Substitutions in a minibinder against an NADH-dependent flavin reductase

The target was an NADH-dependent flavin reductase from Alphaproteobacteria, possibly a single domain of it. The site combined helices, strands and loops, and presented aliphatic and aromatic side chains among polar and positively charged ones.

Target sequence: MTVPATQGIGIADFKAAMRALPAQVAVISAQAGDLRIAMTATAVTSLSAEPAQLLICVHKMARPAAVIRDAGAFAVNLVSSAQMAVANQCALPALTPEQRFEQGTWTRSDSLGQPLLDGALVNFDCRLVSQAEHGTHYVFVGLIEAVRFAQGKPLLYHDASYREVGPRLDALHLEWDSATRGF

The starting design was a helical minibinder of 65 residues: DKYKEQLKAMGAPKAMFELIFEPDLAERAYSASNRHADTTDEDEKAELFQQIKDVFAEFKRREAQ

This is the structural model for those sequences.
């Protein structure tokens, strides 16, 4: 017996609440054989430090789910603010899987053979270690086997808009206030 | 291609971010989008693209309410 879909808050409140949550824009990429896929997403979070794991949430009808399972692997690419065109391309509906790779340049990872977006702030090369279905989405847990870094500023998504990181607040203001108050 | 330009004009990348919060619309959009990408039948492509546009139009109507 399944629990009815209406046990939580309504969709309008949920959407409004989630728009208040800022997120790093990522592109999820995976390759099984000759088939590769990329999809822009924000549902990425660290999960564990030991072992080093992250998770992603992927809509059950989105193409990456099957490719991730078939590959047993996936990559998470943290998009820089200079790469908004890649994020837009990988979010467009009605593209073939290969058309999503027409923006940016991509290199296969050494260990797991997954497509990595060149120039991304971080590429996480992940082995799939578990998956679970929750409502409209799958949760995929990945063991982080390798990382690659590049210089850049994060591309954020907040309040239905792309954003950049603003000025650092805690080193200048809080430290100065504490020092002057201590006198 | 002309489909890509129309999608950009409708704000499709941001709309896709937001559709996950509209379960019925998300299902329709993913279904039509996946099939549109796979078919080589031009009449079917046009029909599926109209379905994607209908989803975005309904999304915009809900935003205005």
């Amino acid at each position: 017996m399944t629990v009815p879909a209406t046990q939580g808050i309504g969709i309008a409140d949920f959407k409004a609440a989630m728009r208040a949550l800022p997120a790093q824009v990522a592109v999820i990429s995976a390759q099984a054989g000759d088939l590769r896929i990329a999809m822009t997403a924000t549902a990425v979070t660290s999960l564990s430090a030991e072992p080093a794991q992250l998770l992603i949430c992927v809509h059950k009808m989105a193409r990456p789910a099957a490719v991730i399972r078939d590959a047993g692997a996936f990559a998470v690419n943290l998009v820089s603010s200079a790469q908004m065109a890649v994020a837009n391309q990988c979010a467009l509906p009605a593209l073939t899987p290969e058309q999503r790779f027409e923006q940016g340049t991509w290199t296969r990872s050494d260990s797991l053979g997954q497509p990595l977006l060149d120039g991304a702030l971080v590429n996480f090369d992940c082995r799939l270690v578990s998956q679970a279905e929750h409502g409209t989405h799958y949760v995929f847990v990945g063991l982080i086997e390798a990382v690659r870094f590049a210089q850049g500023k994060p591309l954020l998504y907040h309040d239905a808009s792309y954003r950049e990181v603003g000025p650092r607040l805690d080193a200048l203001h809080l430290e100065w206030d504490s020092a002057t108050r201590g006198f | 291609d002309k489909y890509k330009e129309q999608l950009k004009a409708m704000g499709a990348p941001k709309a896709m971010f937001e559709l996950i919060f509209e379960p019925d619309l998300a299902e329709r959009a993913y279904s039509a989008s996946n099939r549109h990408a796979d078919t080589t039948d031009e009449d079917e492509k046009a029909e599926l693209f109209q379905q994607i546009k209908d989803v975005f139009a309904e999304f915009k109507r809900r935003e205005a309410q």

All structures and outcomes here were computed predictions, and none was tested experimentally. Each trial was made on the best design so far, called the baseline, and compared with it. Substitutions were always in the binder.

Trial 1, K14→F in the second helix, was predicted to be neutral. The lysine had only grazed target Y157, A160 and S161, whereas the phenylalanine lay against target Y157 and Y162. The added aromatic contact brought no evident gain, and the starting design remained the baseline.

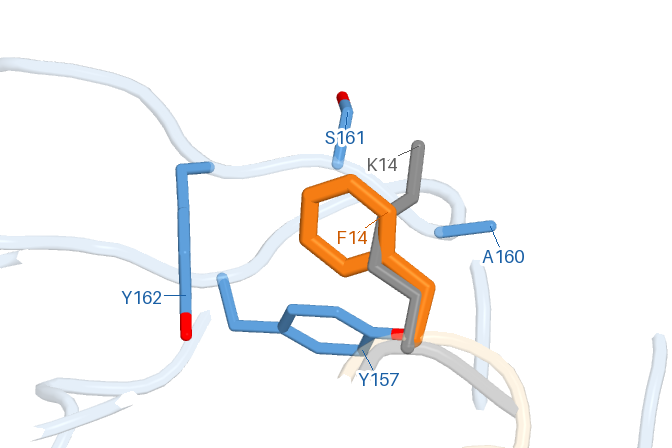
K14→F beside target Y157, A160, S161 and Y162, with the old side chain gray, the new one orange and target residues blue. Only one of the repeated predictions is pictured each time, with dashes for its possible hydrogen bonds; only those that persist from model to model count as bonds in the text.

Trial 2 paired K14→F with F21→Y and ranked higher. Binder F14 again met the two target tyrosines. Y21, later in the same helix, kept the phenylalanine's contacts with target F14, K15 and M18, and binder D1 gained a hydrogen bond to target Q99. Since K14→F alone had been neutral, the gain seemed to need Y21, though its unchanged contacts did not show why. Both substitutions were carried forward.

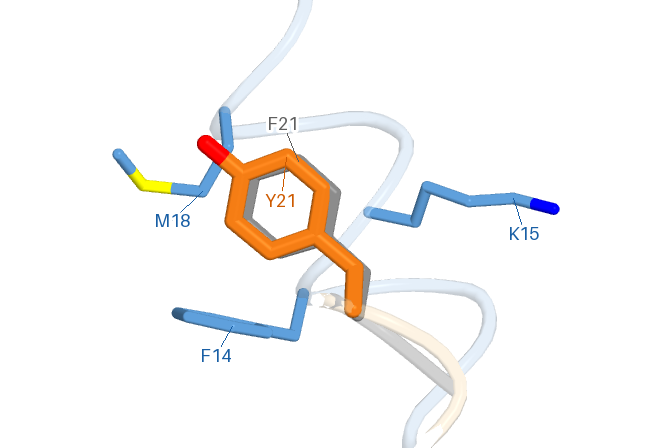
F21→Y beside target F14, K15 and M18.

In trial 3, P23→Y and A37→M in the third helix scored far below the baseline. The proline had rested on target I11, while the tyrosine reached target F14 and H137. The methionine pressed against target R63, A94, L95 and T96, a patch the alanine had hardly reached. The binder shifted, gaining contacts with target A41, T42 and H137 but losing ones with N88, L92 and Q99. One or both larger side chains may not have fitted the earlier orientation.

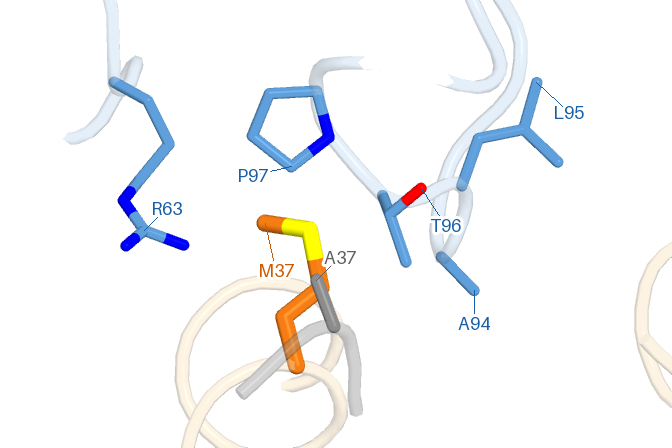
A37→M beside target R63, A94, L95, T96 and P97.

Trial 4 combined L7→M, S33→L and N34→I, and underperformed heavily in silico. Binder L7, in the first helix, and S33, in the third, had both touched target P93. S33 and N34 had also hydrogen-bonded to the backbone of target A94 and M61, respectively. The variant could not be placed reliably on the target. Leucine and isoleucine side chains cannot form such bonds, a plausible cause, but the three effects were not separated.

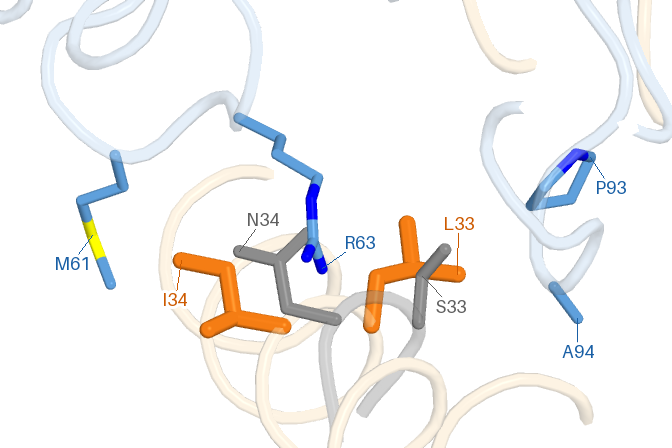
S33→L and N34→I with target M61, R63, P93 and A94.

Trial 5, S31→V with D38→W in the third helix, came out far behind in the prediction. Position 31 only brushed target M61 with either residue. The tryptophan lay against target R63 and P97, replacing the aspartate's salt bridge to R63. Its bulk was probably a poor exchange for the charge pair, although the valine could have contributed.

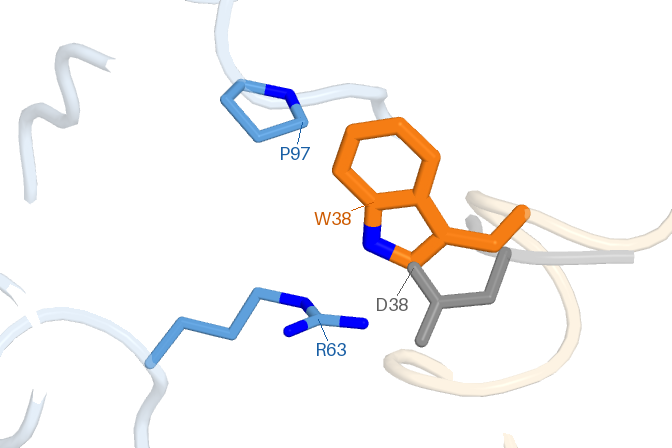
D38→W beside target R63 and P97.

With F17→H and D38→Q, trial 6 ranked lower. Binder F17, in the second helix, had sat among target T40, T42, Y157 and Y162, and the smaller, more polar histidine lost T42. The uncharged glutamine gave up the salt bridge to target R63 and found no lasting partner. The bond from binder D1 to target Q99 also disappeared. Either substitution could have accounted for the decline.

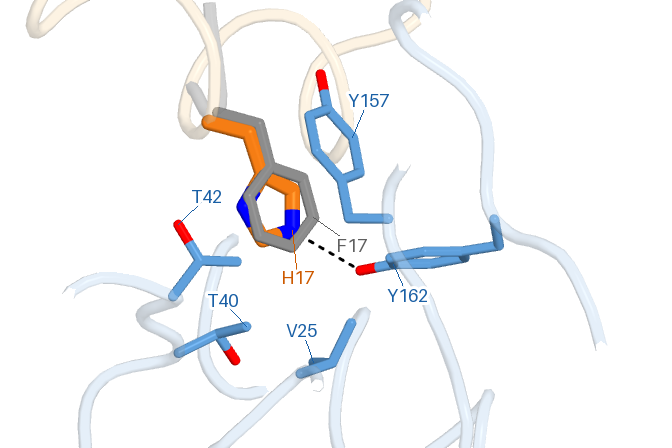
F17→H among target V25, T40, T42, Y157 and Y162.

Trial 7, Y21→I and P23→A, was predicted to be deleterious. The isoleucine kept none of the tyrosine's contacts with target F14, K15 and M18, and the alanine left target I11 and merely skimmed T136. Together they removed much of the packing against the target's N-terminal helix, the likely source of the loss.

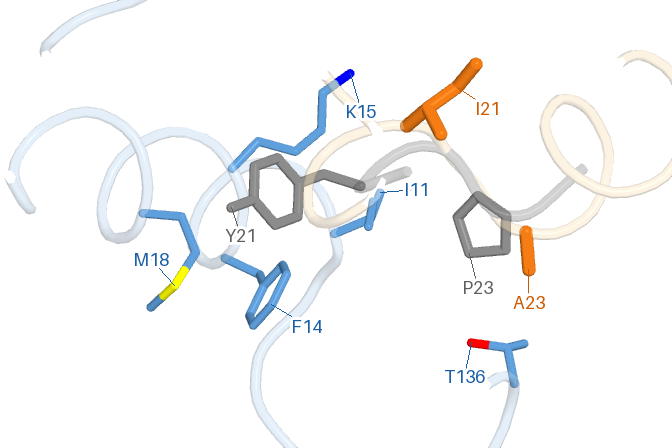
Y21→I and P23→A near target I11, F14, K15, M18 and T136.

In trial 8, A26→T and E27→I scored below the baseline. On the third helix, the threonine made fuller contact with target H59 than the alanine had, and the isoleucine lay on target M61 just as the glutamate had. These local contacts did not explain the result. Farther away, binder K4 lost its contact with target L92.

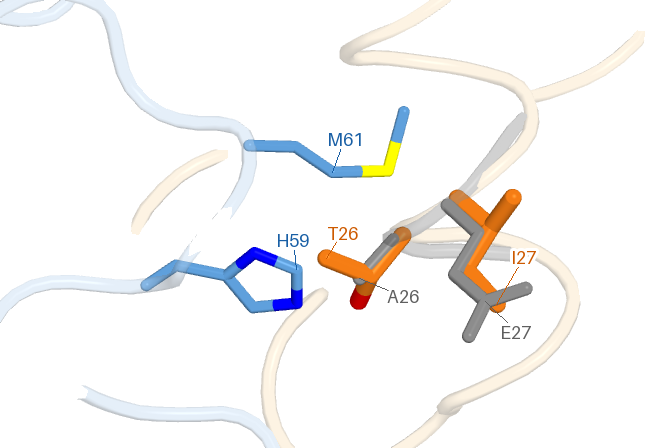
A26→T and E27→I beside target H59 and M61.

Trial 9, K4→I in the first helix, outperformed the baseline in silico. The lysine had hydrogen-bonded to target Q89 and leaned on L92, whereas the isoleucine settled against target L95. A compact nonpolar side chain apparently suited this leucine-bearing loop better than a flexible charged one, even at the cost of a hydrogen bond. I4 joined the baseline.

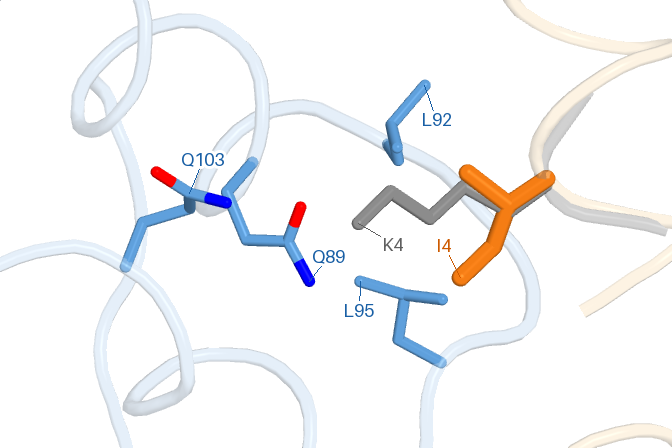
K4→I near target Q89, L92, L95 and Q103.

Trial 10 introduced F14→S and I52→M and ranked far lower. Binder F14 had covered target Y157, S161 and Y162, but the serine scarcely reached Y157. In the fourth helix, the methionine pressed on target A94, where the isoleucine had only grazed P93 and A94. The polar serine or crowding by the methionine might have been responsible, and the trial could not distinguish them.

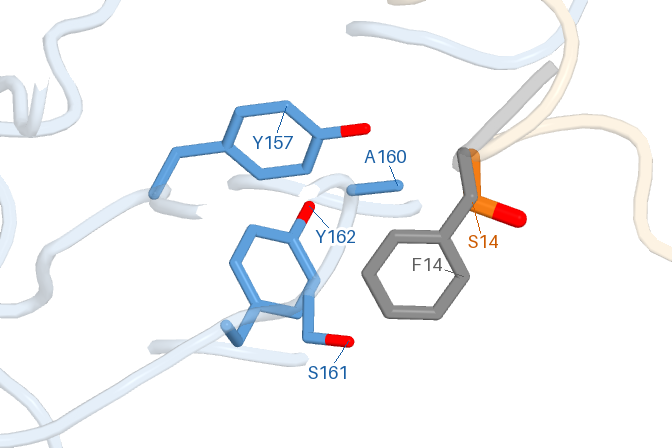
F14→S beside target Y157, A160, S161 and Y162.

Trial 11, F14→A with E18→L, came out about level with the baseline. Neither new side chain held a lasting contact, so the ring's packing was lost, along with the glutamate's salt bridge to target R19 and hydrogen bond to target Y157. Binder P13 moved from target N88 and L92 to Y157 and Y162, binder A12 picked up target N88, and binder I4 left target L95. This rearrangement may have compensated, and it suggested that the ring at position 14 was not essential. The baseline was kept.

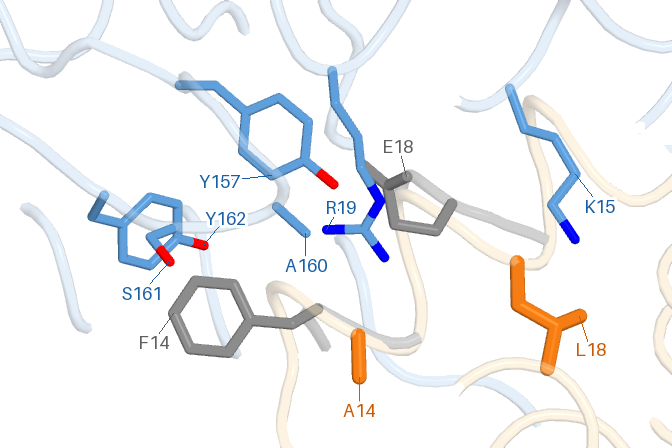
F14→A and E18→L near target K15, R19, Y157 and Y162.

In trial 12, K8→Y, A29→L and S31→E came out ahead in the prediction. The first-helix lysine had touched only target L92. The tyrosine kept that contact, added target N88, and hydrogen-bonded to both the backbone and side chain of target Q89. Binder L29 reached target P93, where the alanine had made no steady contact, and E31 lay more fully on target M61. Hydrogen bonds from binder E18 to target Y157 and from binder S33 to target A94 were lost, though S33 now packed against A94. All three substitutions were carried forward, with their separate shares unresolved by this trial.

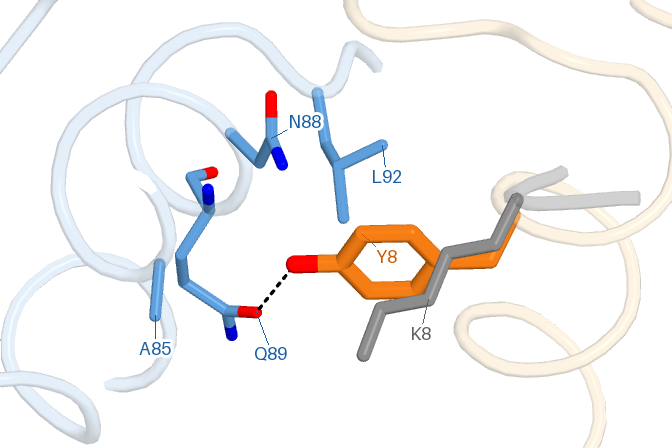
K8→Y beside target A85, N88, Q89 and L92.

Trial 13, Y8→L and Y30→R, was predicted to be strongly deleterious. The leucine retained target L92 but lost N88 and the bonds to Q89. In the third helix, Y30 had spanned target H59, M61 and A62, while the arginine touched only M61. Several other contacts changed, including the loss of binder P23 against target I11. Thinning two aromatic contact patches at once probably explained the size of the drop.

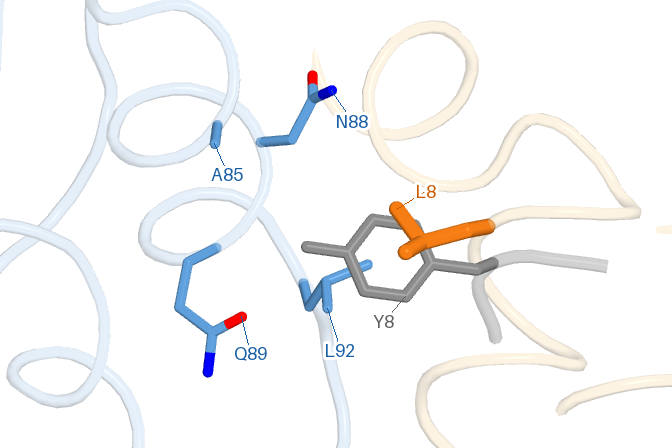
Y8→L beside target A85, N88, Q89 and L92.

Trial 14, the single reversion Y8→K, underperformed in silico. The lysine again touched only target L92, without the N88 contact or the Q89 hydrogen bonds. This isolated a contribution from Y8, presumably because its ring could pack while its hydroxyl engaged a polar partner.

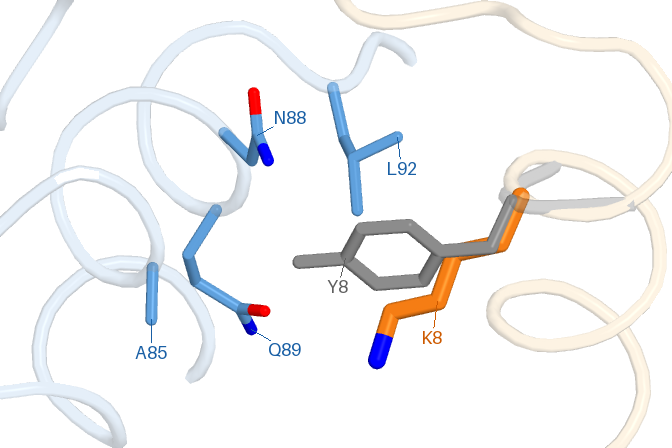
Y8→K beside target A85, N88, Q89 and L92.

In trial 15, P13→L in the second helix scored below the baseline. The proline had touched target N88 and L92, and the leucine kept only N88. Binder Y8 also lost target N88 and both bonds to Q89, suggesting that the larger side chain disturbed the nearby tyrosine. New contacts with target A94 and T96 evidently did not make up for it.

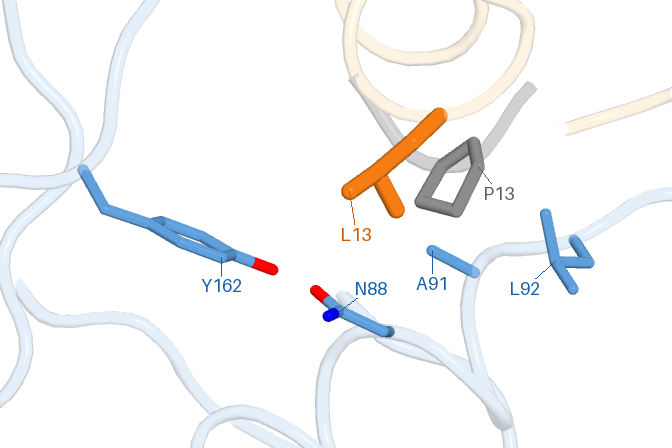
P13→L near target N88, A91, L92 and Y162.

Trial 16 made two reversions, Y8→K and Y21→F, and ranked lower. Position 8 again retained only target L92, while the phenylalanine met target F14 and K15 just as the tyrosine had. Y8→K alone had given a similar decline, so no separate cost could be assigned to losing the hydroxyl at position 21.

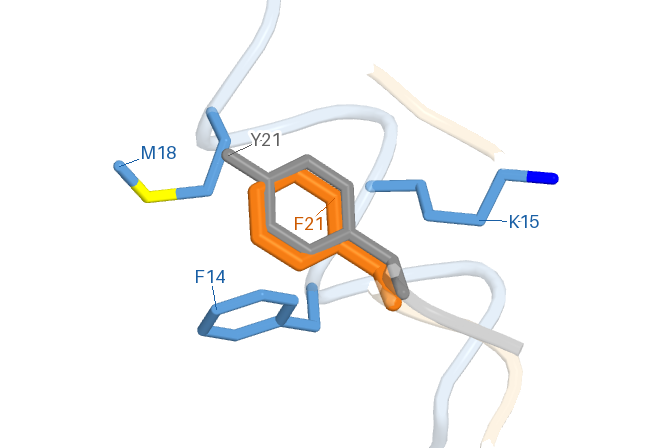
Y21→F beside target F14, K15 and M18.

The best design overall came from trial 12 and carried K4→I, K8→Y, K14→F, F21→Y, A29→L and S31→E. It ranked far above the starting design, and its interface was predicted with confidence.

Final sequence: DKYIEQLYAMGAPFAMFELIYEPDLAERLYEASNRHADTTDEDEKAELFQQIKDVFAEFKRREAQ

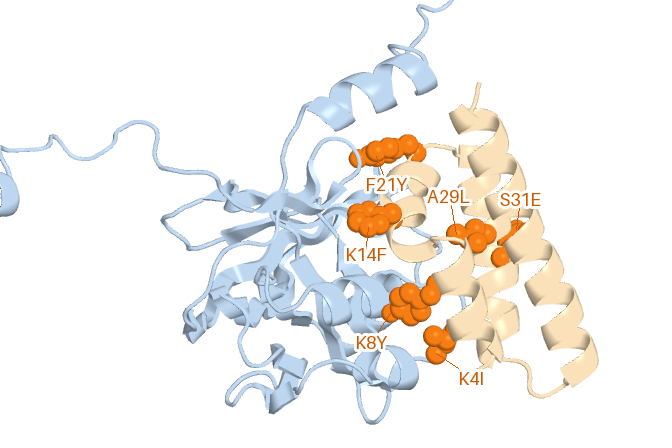
The final complex, with the target pale blue, the binder pale orange and side chains that differ from the start as orange spheres.

The predictions favored a binder that surrounded target L92, P93 and L95 with nonpolar side chains, supplied by I4, L7, P13, M16, L29 and F56, and used a tyrosine at position 8 to hydrogen-bond with target Q89. Single substitutions supported I4, Y8 and P13 directly. Combined substitutions pointed, less certainly, to aromatic rings at binder position 17 against target Y157 and Y162, at 21 against target F14 and K15, and at 30 against target H59, M61 and A62. They likewise favored keeping binder P23 on target I11, small polar residues at 33 and 34, and an acid at 38 facing target R63. Binder positions 14 and 18 tolerated one joint replacement. The changes to avoid, on these predictions, were those that removed the rings at 8, 17, 21 or 30, enlarged the prolines at 13 or 23, or traded the polar groups at 33, 34 and 38 for hydrophobic bulk.